Side-chain changes in a minibinder against the methyltransferase RsmD

The binder covers a surface of 16S rRNA (guanine(966)-N(2))-methyltransferase RsmD, from a Thermoanaerobaculia bacterium, made of an alanine-rich helix, a neighbouring strand and loop, and a second, highly charged helix. All structures and binding effects described here are computed, and none is measured.

Target sequence: MRIEAGELKGRAVAVPPGARPTEGRVRGALLSIWSERLPDARFLDLFAASGAVGLEALSRGALEAVFVESGREACKVLERNLRLAPAGATRLVRLAVPEALGALAAAGERFDLVFADPPYAWTVTEVFLNGVAAILATGGELALEHSRRVRPPESGGGLVRREARRYGESALAFYAREP

Starting binder, 77 residues: MSDDDEYTEEEKKEILEFLAEAMARMVKLYKEGEKSEEEVEYILKLFAAAVKRPFPGLSEEELVKAFRELFDELLKQ

Folding the sequences together gives this model.
């Protein structure tokens, strides 16, 4: 797959064996929705796999992207793909998502834009939303990709599901703190 | 034999280094009043969970205790 826009446009991104990559139209739509927020944003790519979404965010002006991935083969591919980005713009967190969120929260890190595309077997819970809430910056937003056959929680950790967009068998759900 | 069930020494080191840096930052934030005792307790449990698979020789309770002891020791510095 290839980066679709921005400073890295046209650069090839390898996909780990057996990974379900985020569909290109979903990735493009997500980053168009966030287009005015991406410049200078801190981006968090949960369940990063190839890192295509976080790399696209960097290509479109994000200041930094942090990638969370726990799979050994996925991490090898991800590390290679991250070389496309400027030095210092990326960081890989080799932990499962719940533990990574805890460690990032412990460090006091905050993110403006958070993307999560968990494997379909991974259950999205209010505990997950609590973990994301702990690392969202003021005005920050989570985008969750999920199967259209699943209804993710309406709220958790002070985050509320504000909007959903459907893309065939997938959907994006957006979460933010109430105003 | 799944690679997901065994960690290399490099992978273990990377995880421990990340958690050690997070711990040091948490101690600093706690001293500055930016972290509550409840937040610290919750995070120590997550640290224990994070190392359970890479380091299976200790129970979760033993790992929580070890991380609490490290936190308390760093707090004295």
């Amino acid at each position: 797959m290839r980066i679709e826009a921005g400073e890295l446009k046209g650069r090839a991104v390898a996909v780990p064996p057996g990974a379900r990559p985020t569909e290109g139209r979903v990735r493009g739509a997500l980053l168009s929705i966030w287009s005015e927020r991406l410049p200078d944003a801190r981006f968090l790519d949960l369940f990063a796999a190839s890192g295509a979404v976080g790399l696209e965010a960097l290509s479109r002006g994000a200041l930094e992207a942090v990638f969370v991935e726990s799979g050994r083969e996925a991490c090898k591919v991800l590390e290679r793909n991250l070389r496309l980005a400027p030095a210092g713009a990326t960081r890989l967190v080799r932990l499962a998502v719940p533990e990574a969120l805890g460690a990032l929260a412990a460090a006091g890190e905050r993110f403006d834009l958070v993307f999560a595309d968990p494997p379909y077997a991974w259950t999205v819970t209010e505990v997950f939303l609590n973990g994301v809430a702990a690392i969202l910056a003021t005005g920050g937003e989570l985008a969750l990709e999920h199967s259209r056959r699943v209804r993710p929680p309406e709220s958790g950790g002070g985050l509320v599901r504000r909007e959903a967009r459907r893309y065939g068998e997938s959907a994006l759900a957006f979460y933010a703190r109430e105003p | 034999m799944s690679d997901d069930d065994e960690y290399t020494e490099e992978e273990k080191k990377e995880i421990l280094e990340f958690l050690a840096e997070a711990m040091a930052r948490m101690v600093k934030l706690y001293k500055e009043g930016e972290k509550s005792e409840e937040e610290v307790e919750y995070i120590l449990k997550l640290f224990a969970a994070a190392v359970k698979r890479p380091f299976p020789g200790l129970s979760e309770e033993e790992l929580v205790k070890a991380f609490r002891e490290l936190f308390d020791e760093l707090l004295k510095q």

Initially, the binder's first two helices lie against target V93, L95, E99 and A103 to A107, while binder E11 and E14 form salt bridges with target R72 and R94, respectively. Each step mutates the parent, meaning the best design so far. Mutations always refer to the binder.

Introducing L46N in the second helix is predicted to raise binding. The leucine only grazes target P98, E99 and G102, whereas the asparagine lies against G102 and hydrogen-bonds to the E99 backbone. A short amide probably suits this spot because it can pair with exposed main chain. Although binder A22 loosens its contact with target A103, the variant becomes the parent.

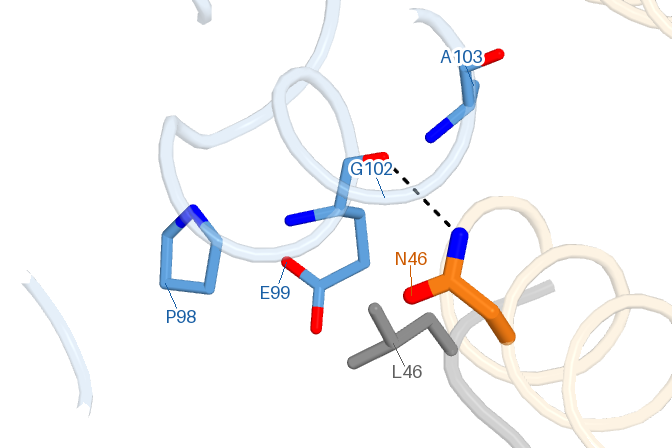
L46N beside target P98, E99, G102 and A103, with the old side chain gray, the new one orange and target residues blue, as in all close-ups. Throughout, dashed lines are the polar contacts of just the one model drawn; a bond that most other predictions lack is treated as absent in the text.

The variant with A22V and R25K, both in the first helix, is assessed next, and its predicted binding is stronger than the parent's. Valine packs against target A103, A106 and A107, a patch that the alanine scarcely reaches. Lysine keeps the arginine's contact with target A107 but lacks its salt bridge to E109 in this model. Better nonpolar filling is a plausible explanation, though neither mutation is tested alone. Both are kept.

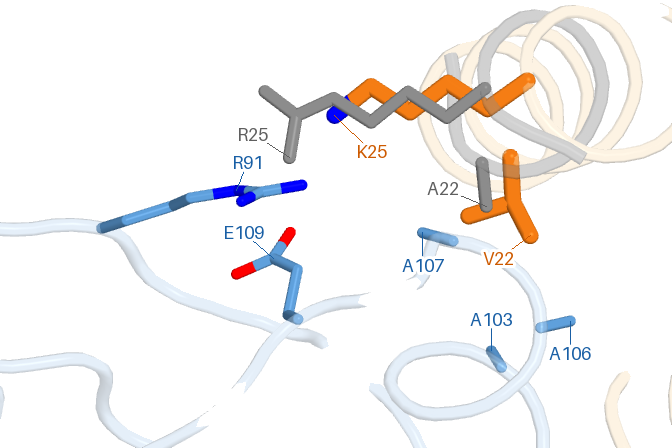
A22V and R25K with target R91, A103, A106, A107 and E109.

Carrying D3E and F18Y, the modelled complex appears less stable than the parent. In the N-terminal loop, D3 hydrogen-bonds to the backbone of target R72, while E3 finds no lasting contact, and binder M1 also leaves R72. In the first helix, tyrosine covers the same target V93, L95 and A103 as phenylalanine, but its hydroxyl may suit that nonpolar patch poorly. Either mutation could be responsible, and the parent stands.

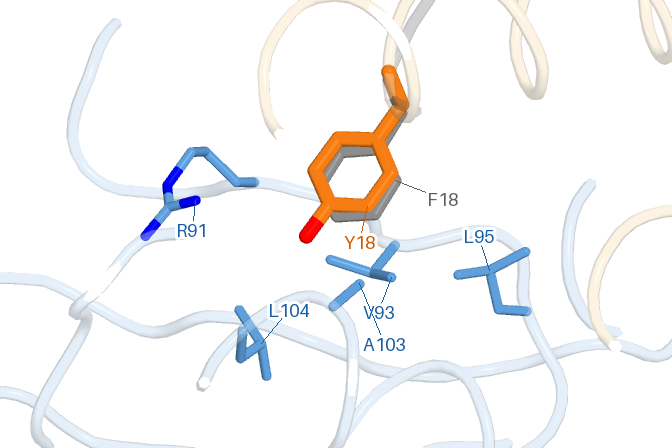
F18Y among target R91, V93, L95, A103 and L104.

Introducing D3E with T8S is expected to lower binding. Position 3 again loses its hydrogen bond to target R72, and binder M1 its packing there. Serine at loop position 8 brushes R72 just as threonine does. A looser hold on that arginine may account for the decline, and neither mutation is retained.

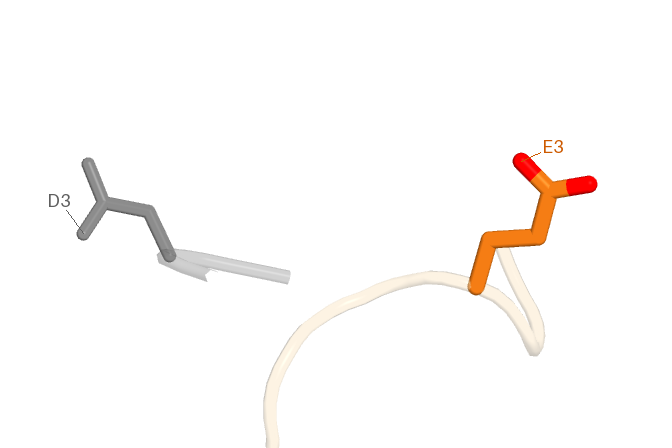
D3E, with the old binder laid onto the new pose and no target residue near enough to draw.

For the variant combining T8E and L29V, predicted binding is much weaker than the parent's. No reliable bound arrangement emerges. In the parent, T8 only skims target R72, and L29, in the first helix, only skims A106, so these contacts do not explain so large a loss. The pair is discarded.

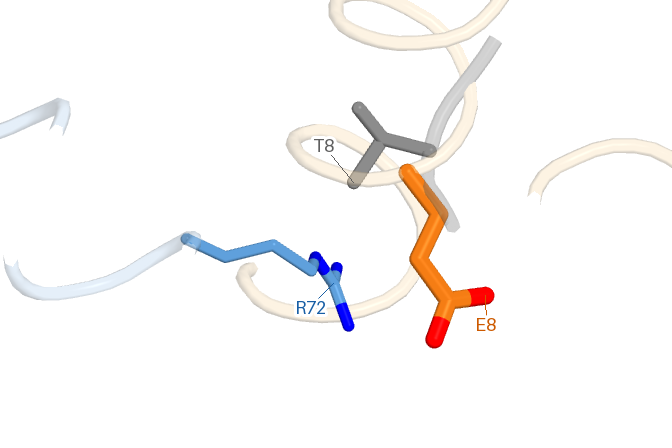
T8E near target R72, shown on the parent's pose.

With K25E alone, the computed complex appears far less stable, and the binder cannot be placed with confidence. K25 rests on target A107, near both R91 and E109. Glutamate might be expected to suit R91, so the result suggests that repulsion from E109, or loss of the lysine's packing, matters more. Lysine stays.

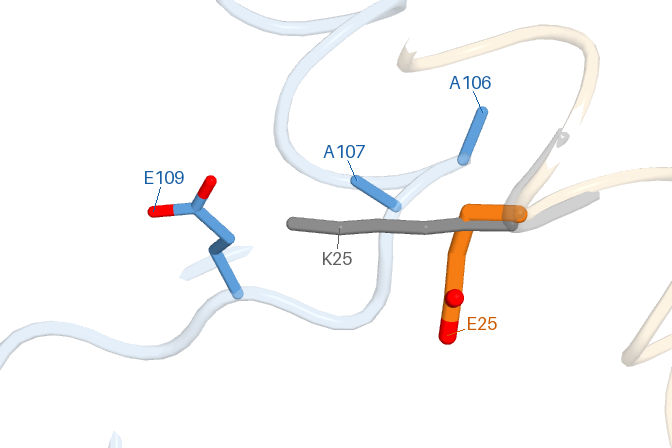
K25E with target A106, A107 and E109, shown on the parent's pose.

Introducing L29A is predicted to leave binding about intact. The leucine's marginal contact with target A106 disappears, and binder E11 gains packing on target R72. The leucine thus seems dispensable, which casts suspicion on T8E in the earlier pair, although valine need not behave like alanine. The parent is unchanged.

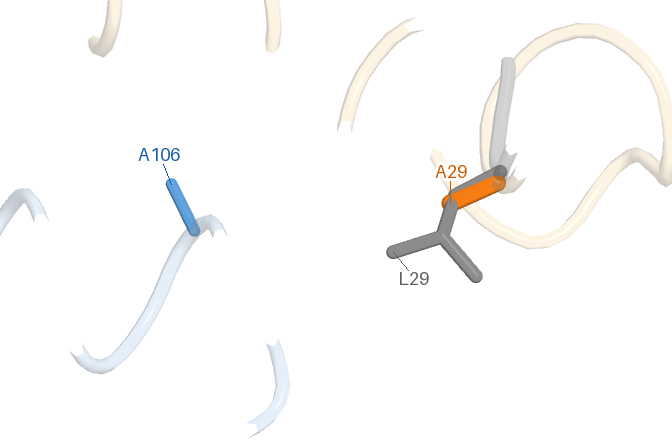
L29A next to target A106.

When E14Y and A49Q are assessed together, predicted binding is on par with the parent's. In the first helix, tyrosine gives up the salt bridge to target R94 but still packs against it, removes a negative charge near E79 and hydrogen-bonds to the L92 backbone. In the second helix, glutamine lies on target E99 as alanine does. Gains and losses may cancel, and the pair is not carried forward.

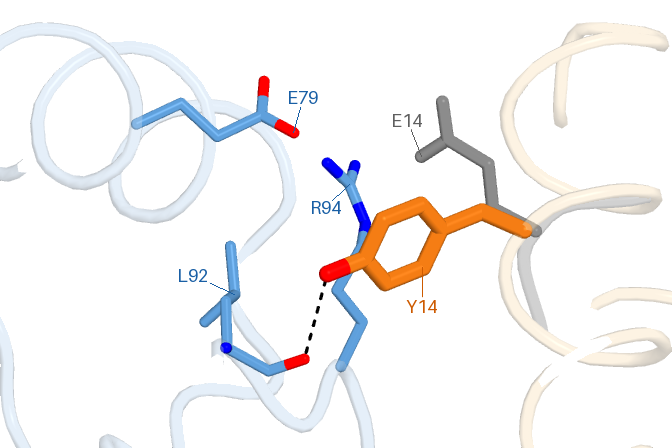
E14Y with target E79, L92 and R94.

Carrying F18W and V22F, the predicted complex appears much less stable and has no well-defined geometry. F18 and V22 already pack on adjoining nonpolar patches that share target A103. Enlarging both probably crowds the binder's first helix off the surface, though their separate effects are unknown. Both mutations are dropped.

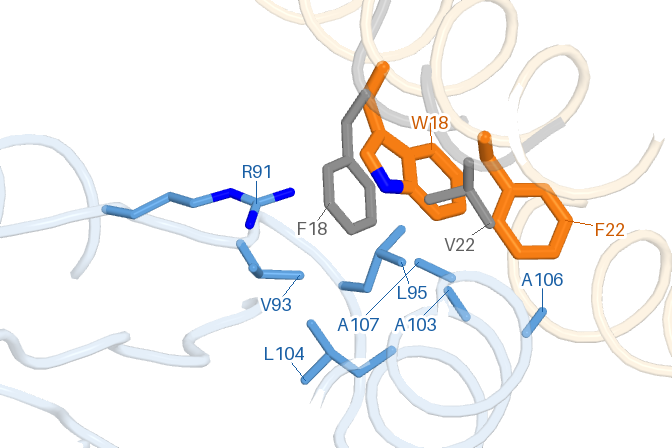
F18W and V22F over target V93, L95, A103, A106 and A107, shown on the parent's pose.

Introducing Y7K in the N-terminal loop is predicted to lower binding sharply. The tyrosine packs against target R72, whereas the lysine variant yields no dependable model of the complex. An aromatic ring is a good partner for arginine, and replacing it with a positive charge likely exchanges packing for repulsion. The parent keeps Y7.

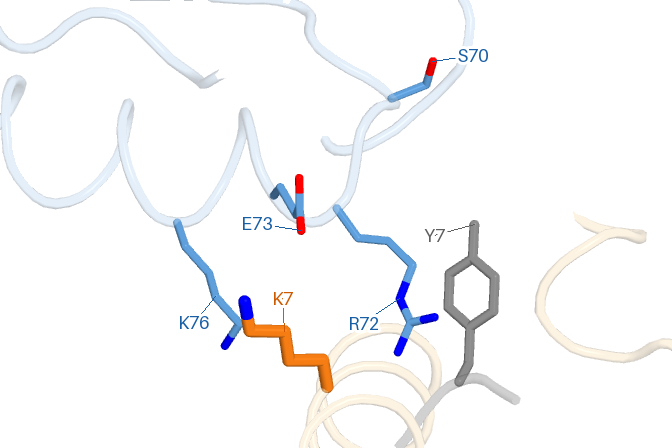
Y7K near target S70, R72, E73 and K76, shown on the parent's pose.

The variant bearing D3Y and F18M has far weaker predicted binding than the parent. Its position on the target is uncertain. It replaces both the aspartate bonded to the target R72 backbone and the ring covering V93, L95 and A103. Flexible methionine may fill that patch less well, but the two effects cannot be separated, and the variant is set aside.

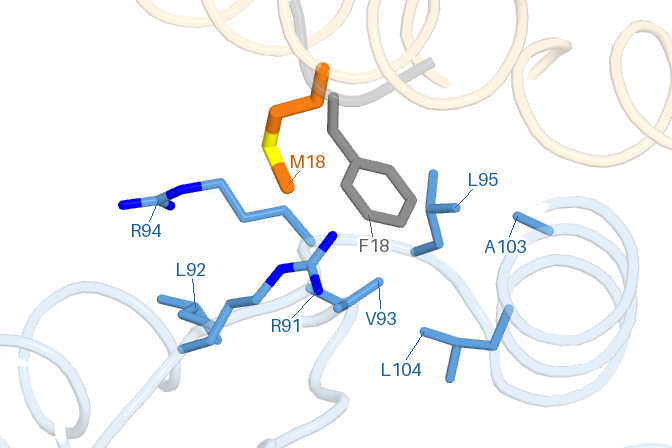
F18M facing target V93, L95 and A103, shown on the parent's pose.

With A24V and Y42W, the modelled complex appears more stable than the parent. Position 24, in the first helix, makes no steady target contact with either side chain. In the second helix, tryptophan reaches target G102, which tyrosine does not. Glycine leaves room for a broad ring to approach the backbone, a possible source of the gain. Binder K35 also forms a hydrogen bond to the target A105 backbone, and binder E11 packs on target R72. Both mutations pass into the parent.

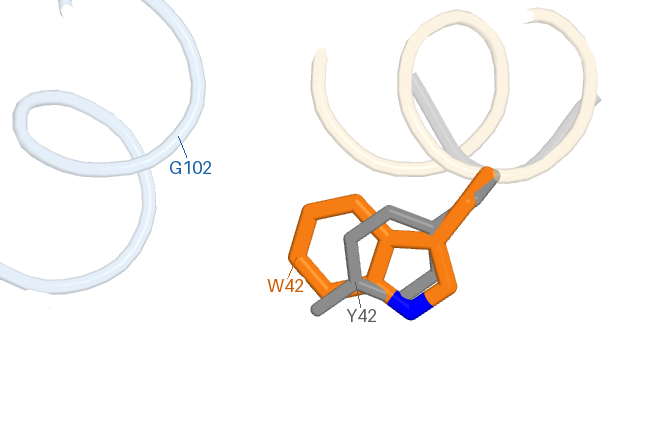
Y42W beside target G102.

Introducing E14R and L70E is expected to raise binding. E14 pairs with target R94 but sits near the like charge of E79. Arginine reverses this arrangement, bridging to E79 while still packing on the now similarly charged R94. Position 70, in the third helix, stays off the target. The new pairing may be the better one, although an indirect effect of L70E cannot be excluded. This variant becomes the parent.

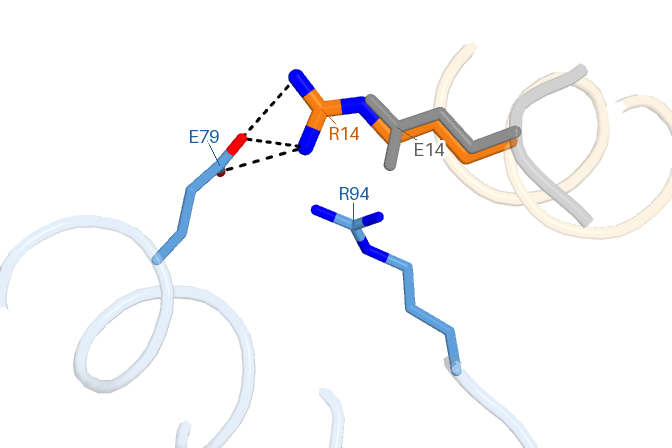
E14R with target E79 and R94.

For F18Y paired with A49G, computed binding is much weaker than the parent's. Tyrosine again retains the contacts with target V93, L95 and A103, while glycine all but loses the alanine's contact with E99 and may destabilize the second helix. Binder S2, D5 and Y7 also let go of target R72. Both variants containing F18Y fare worse, but neither isolates it. The parent is retained.

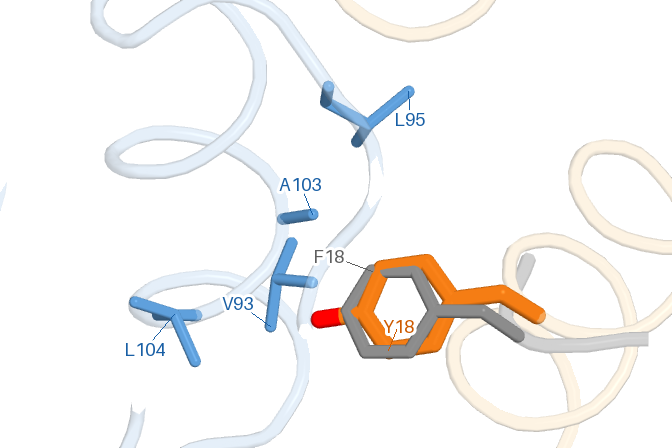
F18Y against target V93, L95, A103 and L104.

Carrying D3E and M26F, the predicted complex appears more stable than the parent. D3 now only grazes target G71 and R72, whereas glutamate packs on both and hydrogen-bonds to the R72 backbone. In the first helix, phenylalanine settles on target A106, which methionine hardly touches in this parent, while binder K35 loses its packing there. Since D3E also occurs in two poorer variants, its effect may depend on the loop's placement, or M26F may supply the gain. Both are kept.

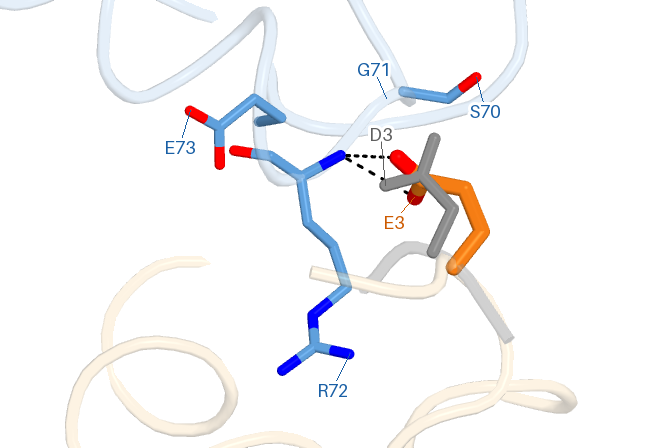
D3E with target S70, G71, R72 and E73.

This variant is the best design overall, with a confidently modelled interface and predicted binding far stronger than at the start. It carries D3E, E14R, A22V, A24V, R25K, M26F, Y42W, L46N and L70E.

Final sequence: MSEDDEYTEEEKKRILEFLAEVMVKFVKLYKEGEKSEEEVEWILKNFAAAVKRPFPGLSEEELVKAFREEFDELLKQ

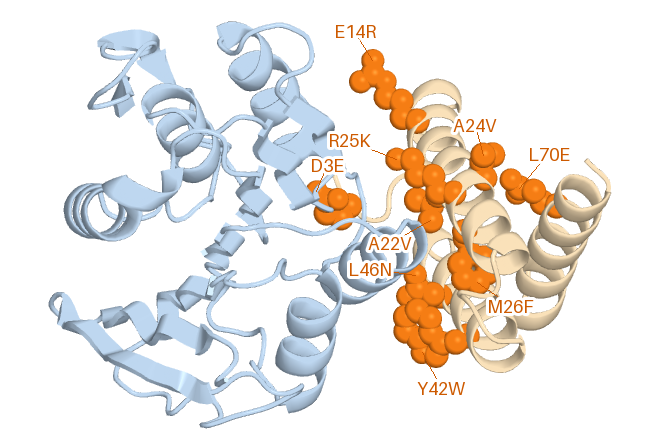
The final complex, with the target pale blue, the binder pale orange and side chains that differ from the start as orange spheres.

The predictions favor a fitted nonpolar core: binder F18 on target V93, L95 and A103, a compact valine at 22 on A103 and A107, and binder F26 and I43 on target A106. Along the second helix, they favor a broad ring at 42 over target G102, an amide at 46 for the E99 backbone, and binder A49 and A50 against E99. At the edges, they favor positive side chains at 14 and 25, facing target E79 and E109, and an N-terminal loop that holds target R72 through backbone hydrogen bonds and an aromatic residue at 7, supported by a salt bridge from binder E11. Of these preferences, only those at 7, 25 and 46 rest on single mutations. The clearest things to avoid are lysine at 7 and glutamate at 25. On evidence from paired mutations, the predictions also disfavor replacing F18, enlarging 18 and 22 together, glutamate at 8 and glycine at 49.